Side-chain changes in a minibinder for an Enterococcus IrrE-like protein

The target, an IrrE N-terminal-like domain-containing protein from Enterococcus: MEIVDLIRSLKKKFGTTDPFVLCEYLNIEVKYVDFLDNPRGRYDTILGDKIIFLSNKIKDSNDRFFICGHELGHGILHSDIASYYSLNSHSKSKTEREANQFSSLLIKELYFEDHDQYPSTVNELSSLYGLPEEYFYFLKTEKAEQCSNTDQLNAPLF

The starting binder, 66 residues long: SEAELEREVQREVHDVFTRQLGGSIPESELAAVVAGVSSDDPRVLRDEIRRAYRRLIALADEAARQ

The target site comprises strand residues E29, K31, V33, R42, D44, T45, I46, D49, I51 and F53, plus loop residues D34, F35 and L47. The binder faces it with helices 1 and 3. All structures and outcomes here are computed, and none has been confirmed by experiment. Each variant changes the reference, meaning the best binder so far, and is compared with it.

1. Problem: True or false: V16A with A64K makes the predicted binding weaker. Solution: True, much weaker. In the reference, V16 on helix 1 grazes target I46, and A64 on helix 3 rests against target D34 and F35. The variant has no reliable pose. A long lysine may crowd that loop, but the two effects cannot be separated.

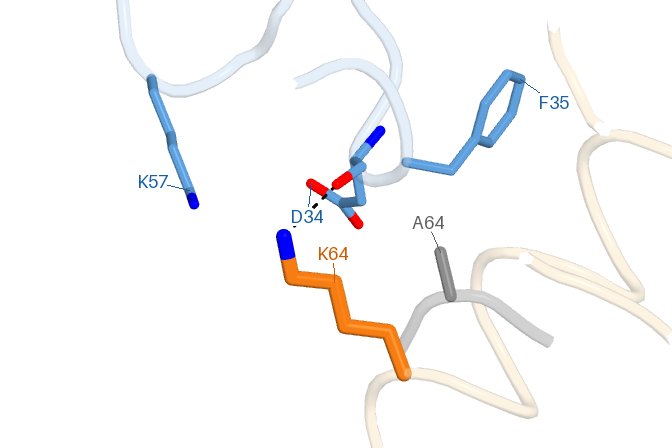
A64K beside target D34, F35 and K57, with the old side chain gray, the new one orange and target residues blue. In every panel, a dashed line is a polar contact in that particular model; the description keeps to bonds found in a majority of the models.

2. Problem: True or false: the R65H variant would outperform the reference in predicted binding. Solution: False, it would underperform. R65, at the end of helix 3, forms a salt bridge with target D34. Histidine touches and hydrogen-bonds to that aspartate but is mostly uncharged, so the lost charge pairing probably explains the decline.

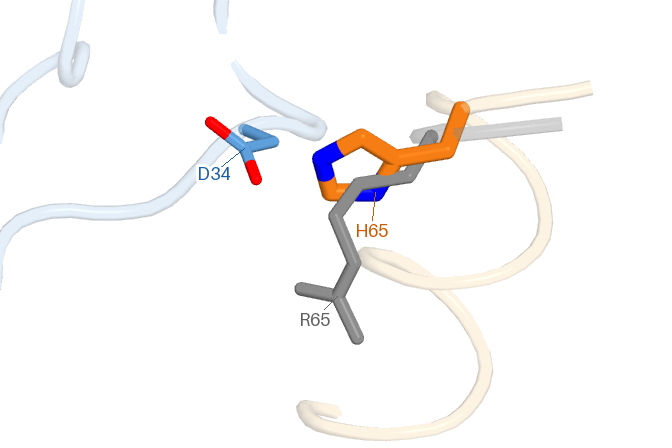
R65H beside target D34.

3. Problem: Does T18S with D40S disrupt the modelled association with the target? Solution: No, association is predicted to improve, and this variant becomes the reference. Neither position 18 on helix 1 nor position 40 in a binder loop makes lasting contact with the target, before or after. The contacts leave the gain unexplained, and neither change can claim it alone.

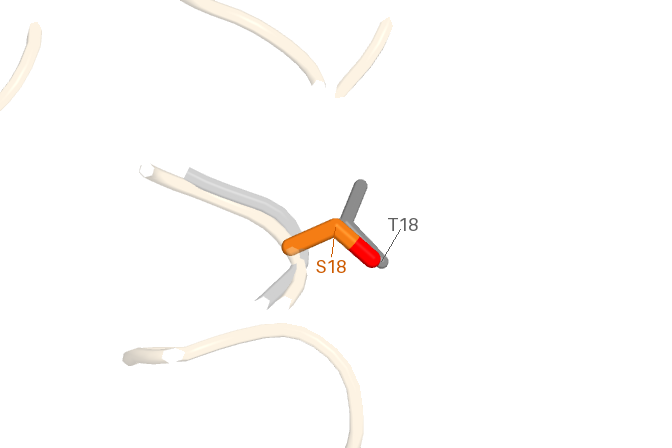
T18S, with no target residue near enough to draw.

4. Problem: Would R50E strengthen the binder's predicted grip? Solution: No, the modelled grip weakens greatly. R50 on helix 3 lies against target L47 and D49, hydrogen-bonding to the backbone of the first and forming a salt bridge with the second. Glutamate cannot donate that hydrogen bond and probably repels the aspartate. No dependable pose emerges.

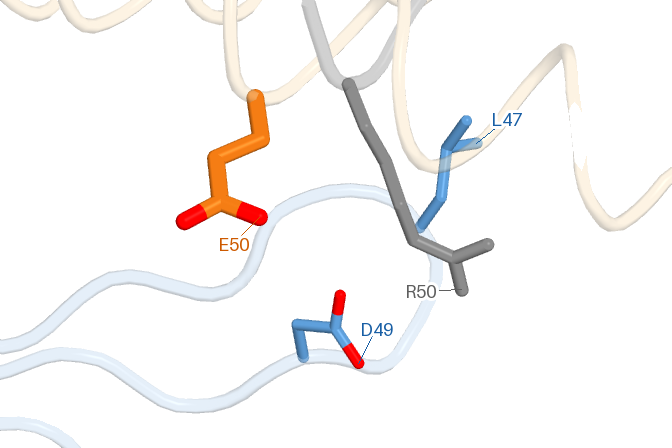
R50E beside target L47 and D49.

5. Problem: True or false: L21Q with A60I weakens the computed binding. Solution: True, severely. L21 on helix 1 and A60 on helix 3 both touch target F35, and the variant cannot be placed with confidence. Polar glutamine may suit the aromatic ring poorly, isoleucine may crowd it, or both.

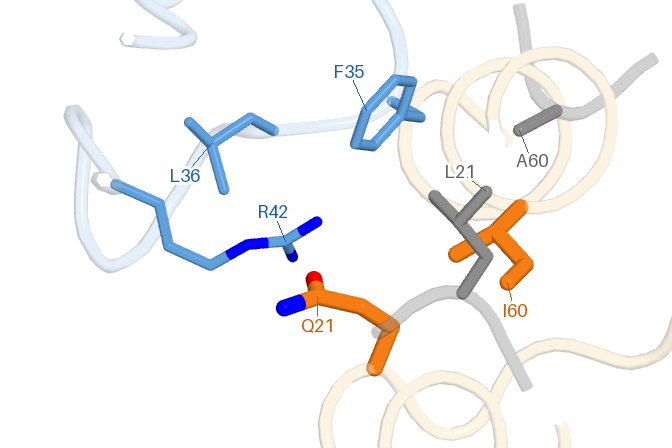
L21Q and A60I near target F35, L36 and R42, with the variant overlaid on the reference pose.

6. Problem: True or false: the F17V variant is expected to bind better than the reference. Solution: False, it is expected to fall far behind. F17 on helix 1 only brushes target I46, yet valine leaves the pose uncertain. So light a contact hardly explains the loss; the large ring may also support the binder's own fold.

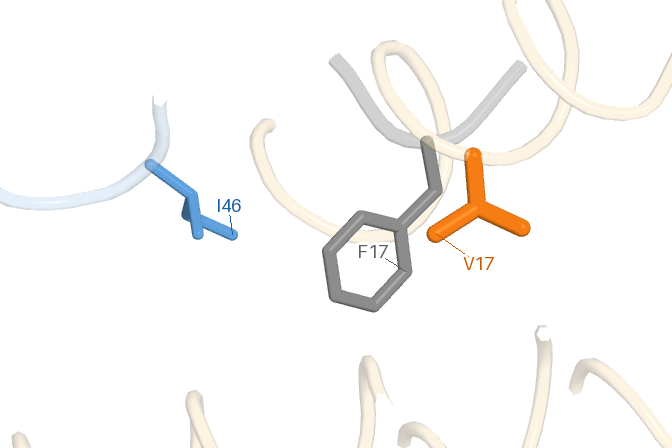
F17V beside target I46.

7. Problem: Does A64L disrupt the predicted association? Solution: Yes, it is badly disrupted in the model. The binder's alanine fits against target D34 and F35, whereas leucine yields no trustworthy pose. This change is made alone, and it suggests that the loop leaves little room at position 64, even for a nonpolar side chain.

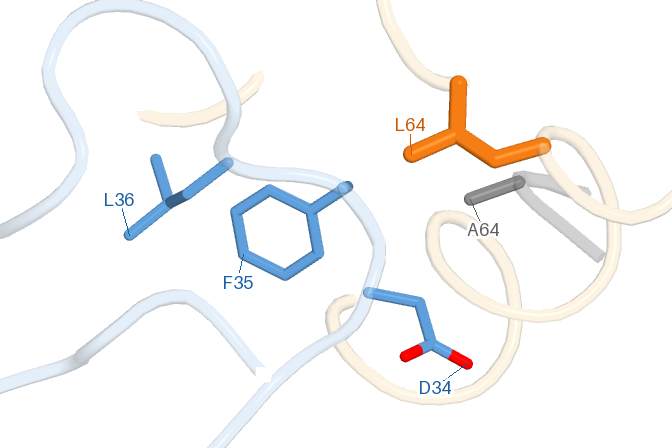
A64L beside target D34, F35 and L36.

8. Problem: Would Q20E with I57L tighten the modelled grip? Solution: No, the predicted grip is far looser, with no settled pose. Q20 on helix 1 touches target D44 and makes backbone hydrogen bonds with target R42 and T45. I57 on helix 3 sits against target K31 and F53. Glutamate may repel the nearby aspartate, and leucine branches differently from isoleucine, so either change could be responsible.

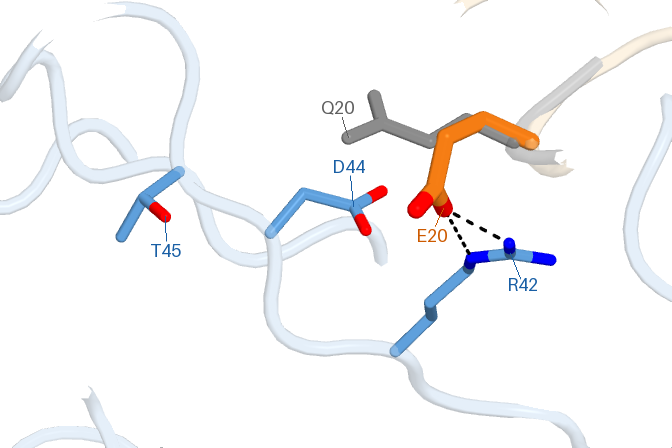
Q20E beside target R42, D44 and T45.

9. Problem: True or false: R46L makes this a weaker binder in the prediction. Solution: True, much weaker. R46 on helix 3 leans on target L47, and leucine does the same. Pairing two leucines looks chemically reasonable, and the contacts do not account for the drop.

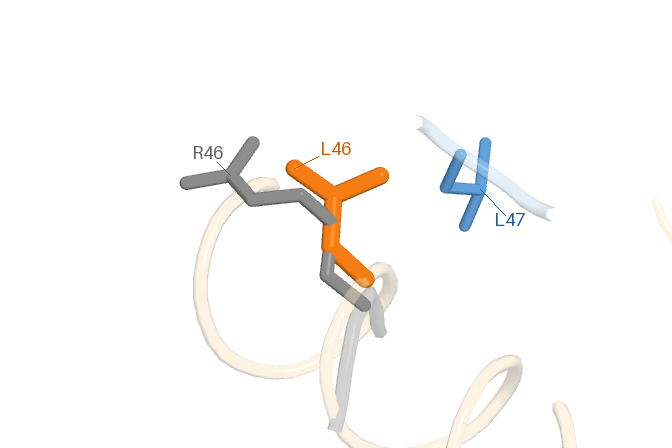
R46L beside target L47.

10. Problem: True or false: the D61L variant would beat the reference in computed binding. Solution: False, it would trail by a wide margin. D61 on helix 3 touches target V33 and D34 and hydrogen-bonds to the backbone of target D34 and F35. Leucine removes a close approach of two negative charges, but the pose becomes unreliable. The hydrogen bonds, which its side chain cannot make, probably outweigh that repulsion.

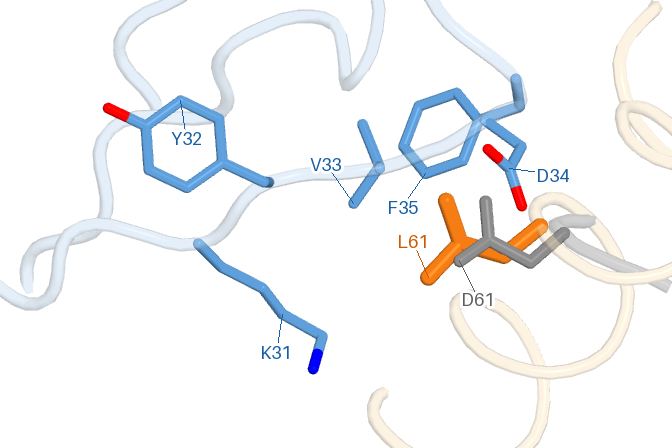
D61L beside target K31 through F35, with the variant overlaid on the reference pose.

11. Problem: Does L21F disrupt the modelled association? Solution: No, the prediction improves, and the change joins the reference. The binder's leucine presses on target F35, while phenylalanine only skims target F35 and R42. Elsewhere, binder Y53 gains contact with target I51. The benefit may therefore come from a small shift in how the binder sits.

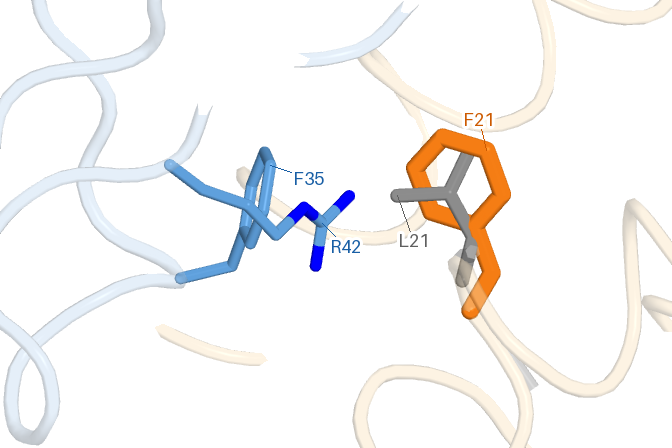
L21F beside target F35 and R42.

12. Problem: Would R54Y with A64T strengthen the predicted grip? Solution: No, it is computed to be far weaker. R54 on helix 3 forms a salt bridge with target E29, which neutral tyrosine cannot replace. Threonine adds a branch where binder A64 meets target D34 and F35. No clear pose results, and either change could be the cause.

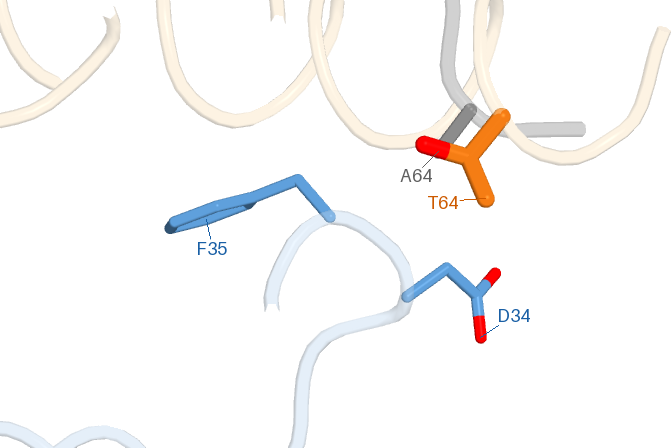
A64T beside target D34 and F35.

13. Problem: True or false: R46P weakens the predicted binding. Solution: False; the prediction barely shifts, and the reference keeps R46. Proline makes lighter contact with target L47 than arginine does, while binder F21 settles against target F35. Arginine is evidently not essential here, though the contacts do not reveal why proline is tolerated when leucine is not.

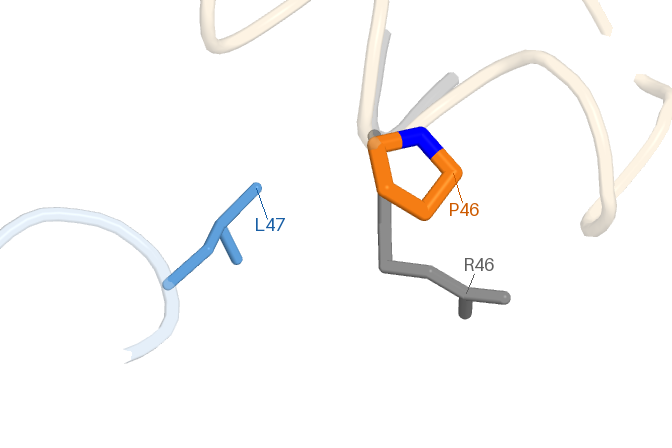
R46P beside target L47.

14. Problem: True or false: the R65Y variant would outperform the reference in modelled binding. Solution: False, it would do far worse. Arginine's close contact and salt bridge with target D34 dwindle to a glancing touch, and binder R50 loses its packing against target D49. Together with the histidine result, this points to a preference for positive charge at position 65.

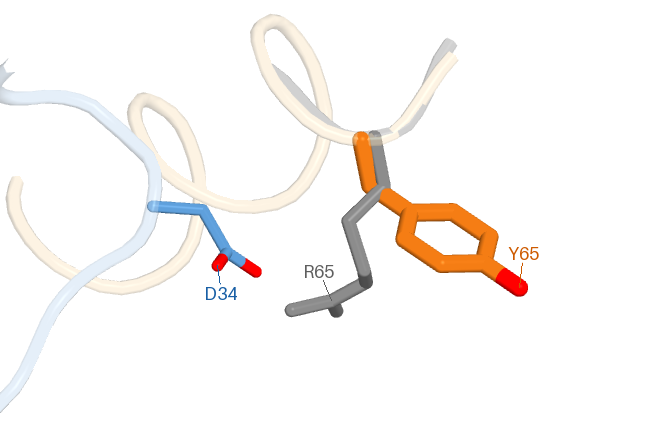
R65Y beside target D34.

15. Problem: Does Y53F disrupt the computed association? Solution: No, association is predicted to improve, giving a new reference. Binder Y53 on helix 3 lies on target I46, I51 and F53 and hydrogen-bonds to target D44. Phenylalanine gives up that bond but keeps all three nonpolar contacts. Binder F21 also gains packing with target F35, while binder R50 loses it with target D49. This hydrophobic patch seems to suit a plain ring better than one whose hydroxyl must shed water.

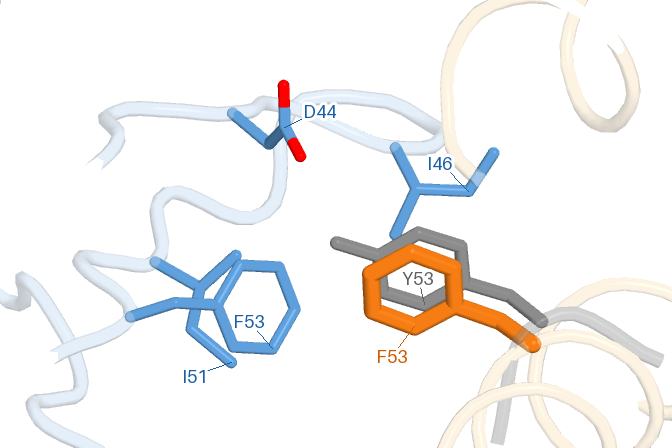
Y53F beside target D44, I46, I51 and F53.

16. Problem: Would S24Q with I57V strengthen the expected grip? Solution: No, the predicted grip weakens. On helix 1, glutamine makes fuller contact with target F35 than serine does, but binder F21 loses its hold on that ring. Valine still meets target K31 and F53, with one carbon fewer than isoleucine. Competition around the ring or thinner packing could each explain the decline.

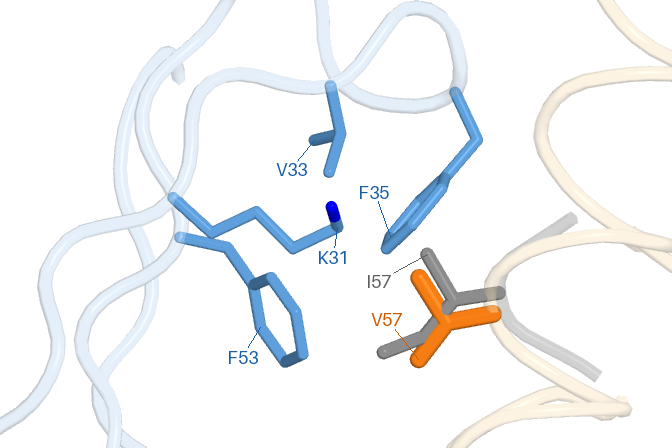
I57V beside target K31, V33, F35 and F53.

17. Problem: True or false: F17D makes the modelled binding weaker. Solution: True, far weaker. Binder F17 now rests against target I46, and aspartate, small and charged, leaves no credible pose. Since nonpolar valine also fares badly, this position probably needs bulk as well as hydrophobicity.

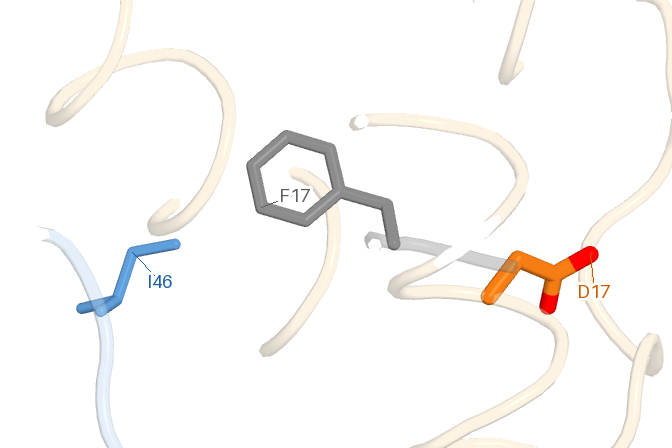
F17D beside target I46, with the variant overlaid on the reference pose.

18. Problem: True or false: the variant with F53R and A64S would surpass the reference in predicted binding. Solution: False, it would fall far short. Arginine forms salt bridges with target E29 and D49 and still touches target I51, but leaves target I46 and F53. Serine keeps contact with target F35 but not D34. Binder V13 and V16 now reach target I46, and binder Q20 reaches target F53. However, binder Q20 and R50 lose their hydrogen bonds to the target backbone at T45 and L47, respectively, and binder R46 parts from target L47. The new contacts apparently cannot offset these losses, though neither change is isolated.

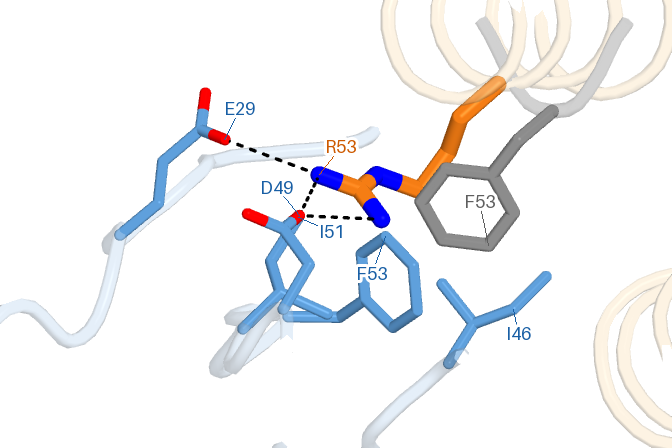
F53R beside target E29, I46, D49, I51 and F53.

The best design is variant 15, carrying T18S, D40S, L21F and Y53F. Its modelled interface is confident, and it is predicted to bind far better than the starting binder.

Its sequence: SEAELEREVQREVHDVFSRQFGGSIPESELAAVVAGVSSSDPRVLRDEIRRAFRRLIALADEAARQ

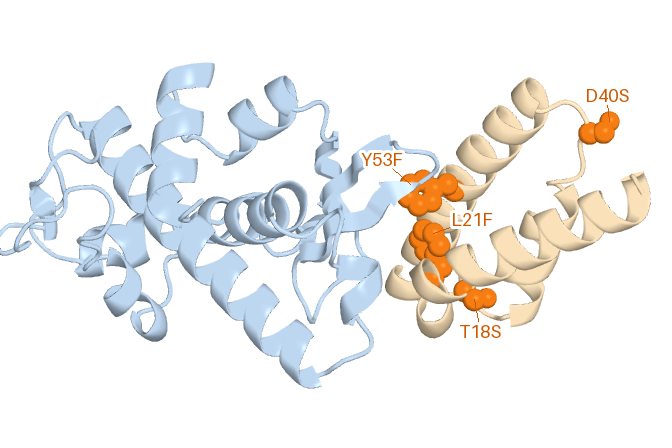
The final complex, with the target pale blue, the binder pale orange and the changed side chains as orange spheres.

The predictions favor a nonpolar center, with phenylalanine at binder position 53 covering target I46, I51 and F53, and at positions 17 and 21 meeting target I46 and F35. Binder I49 and I57 extend this surface, though neither is tested alone. Around it, they favor arginines at 50 and 65 opposite target D49 and D34, and aspartate at 61 bonded to the target's loop backbone. Binder Q20, with its backbone hydrogen bonds, and R54, facing target E29, look worth keeping, as does the small A60, but that evidence comes from paired changes.

The predictions argue against bulk at binder position 64, a small side chain at 17, charge reversal at 50, neutral rings at 65 and leucine at 46 or 61.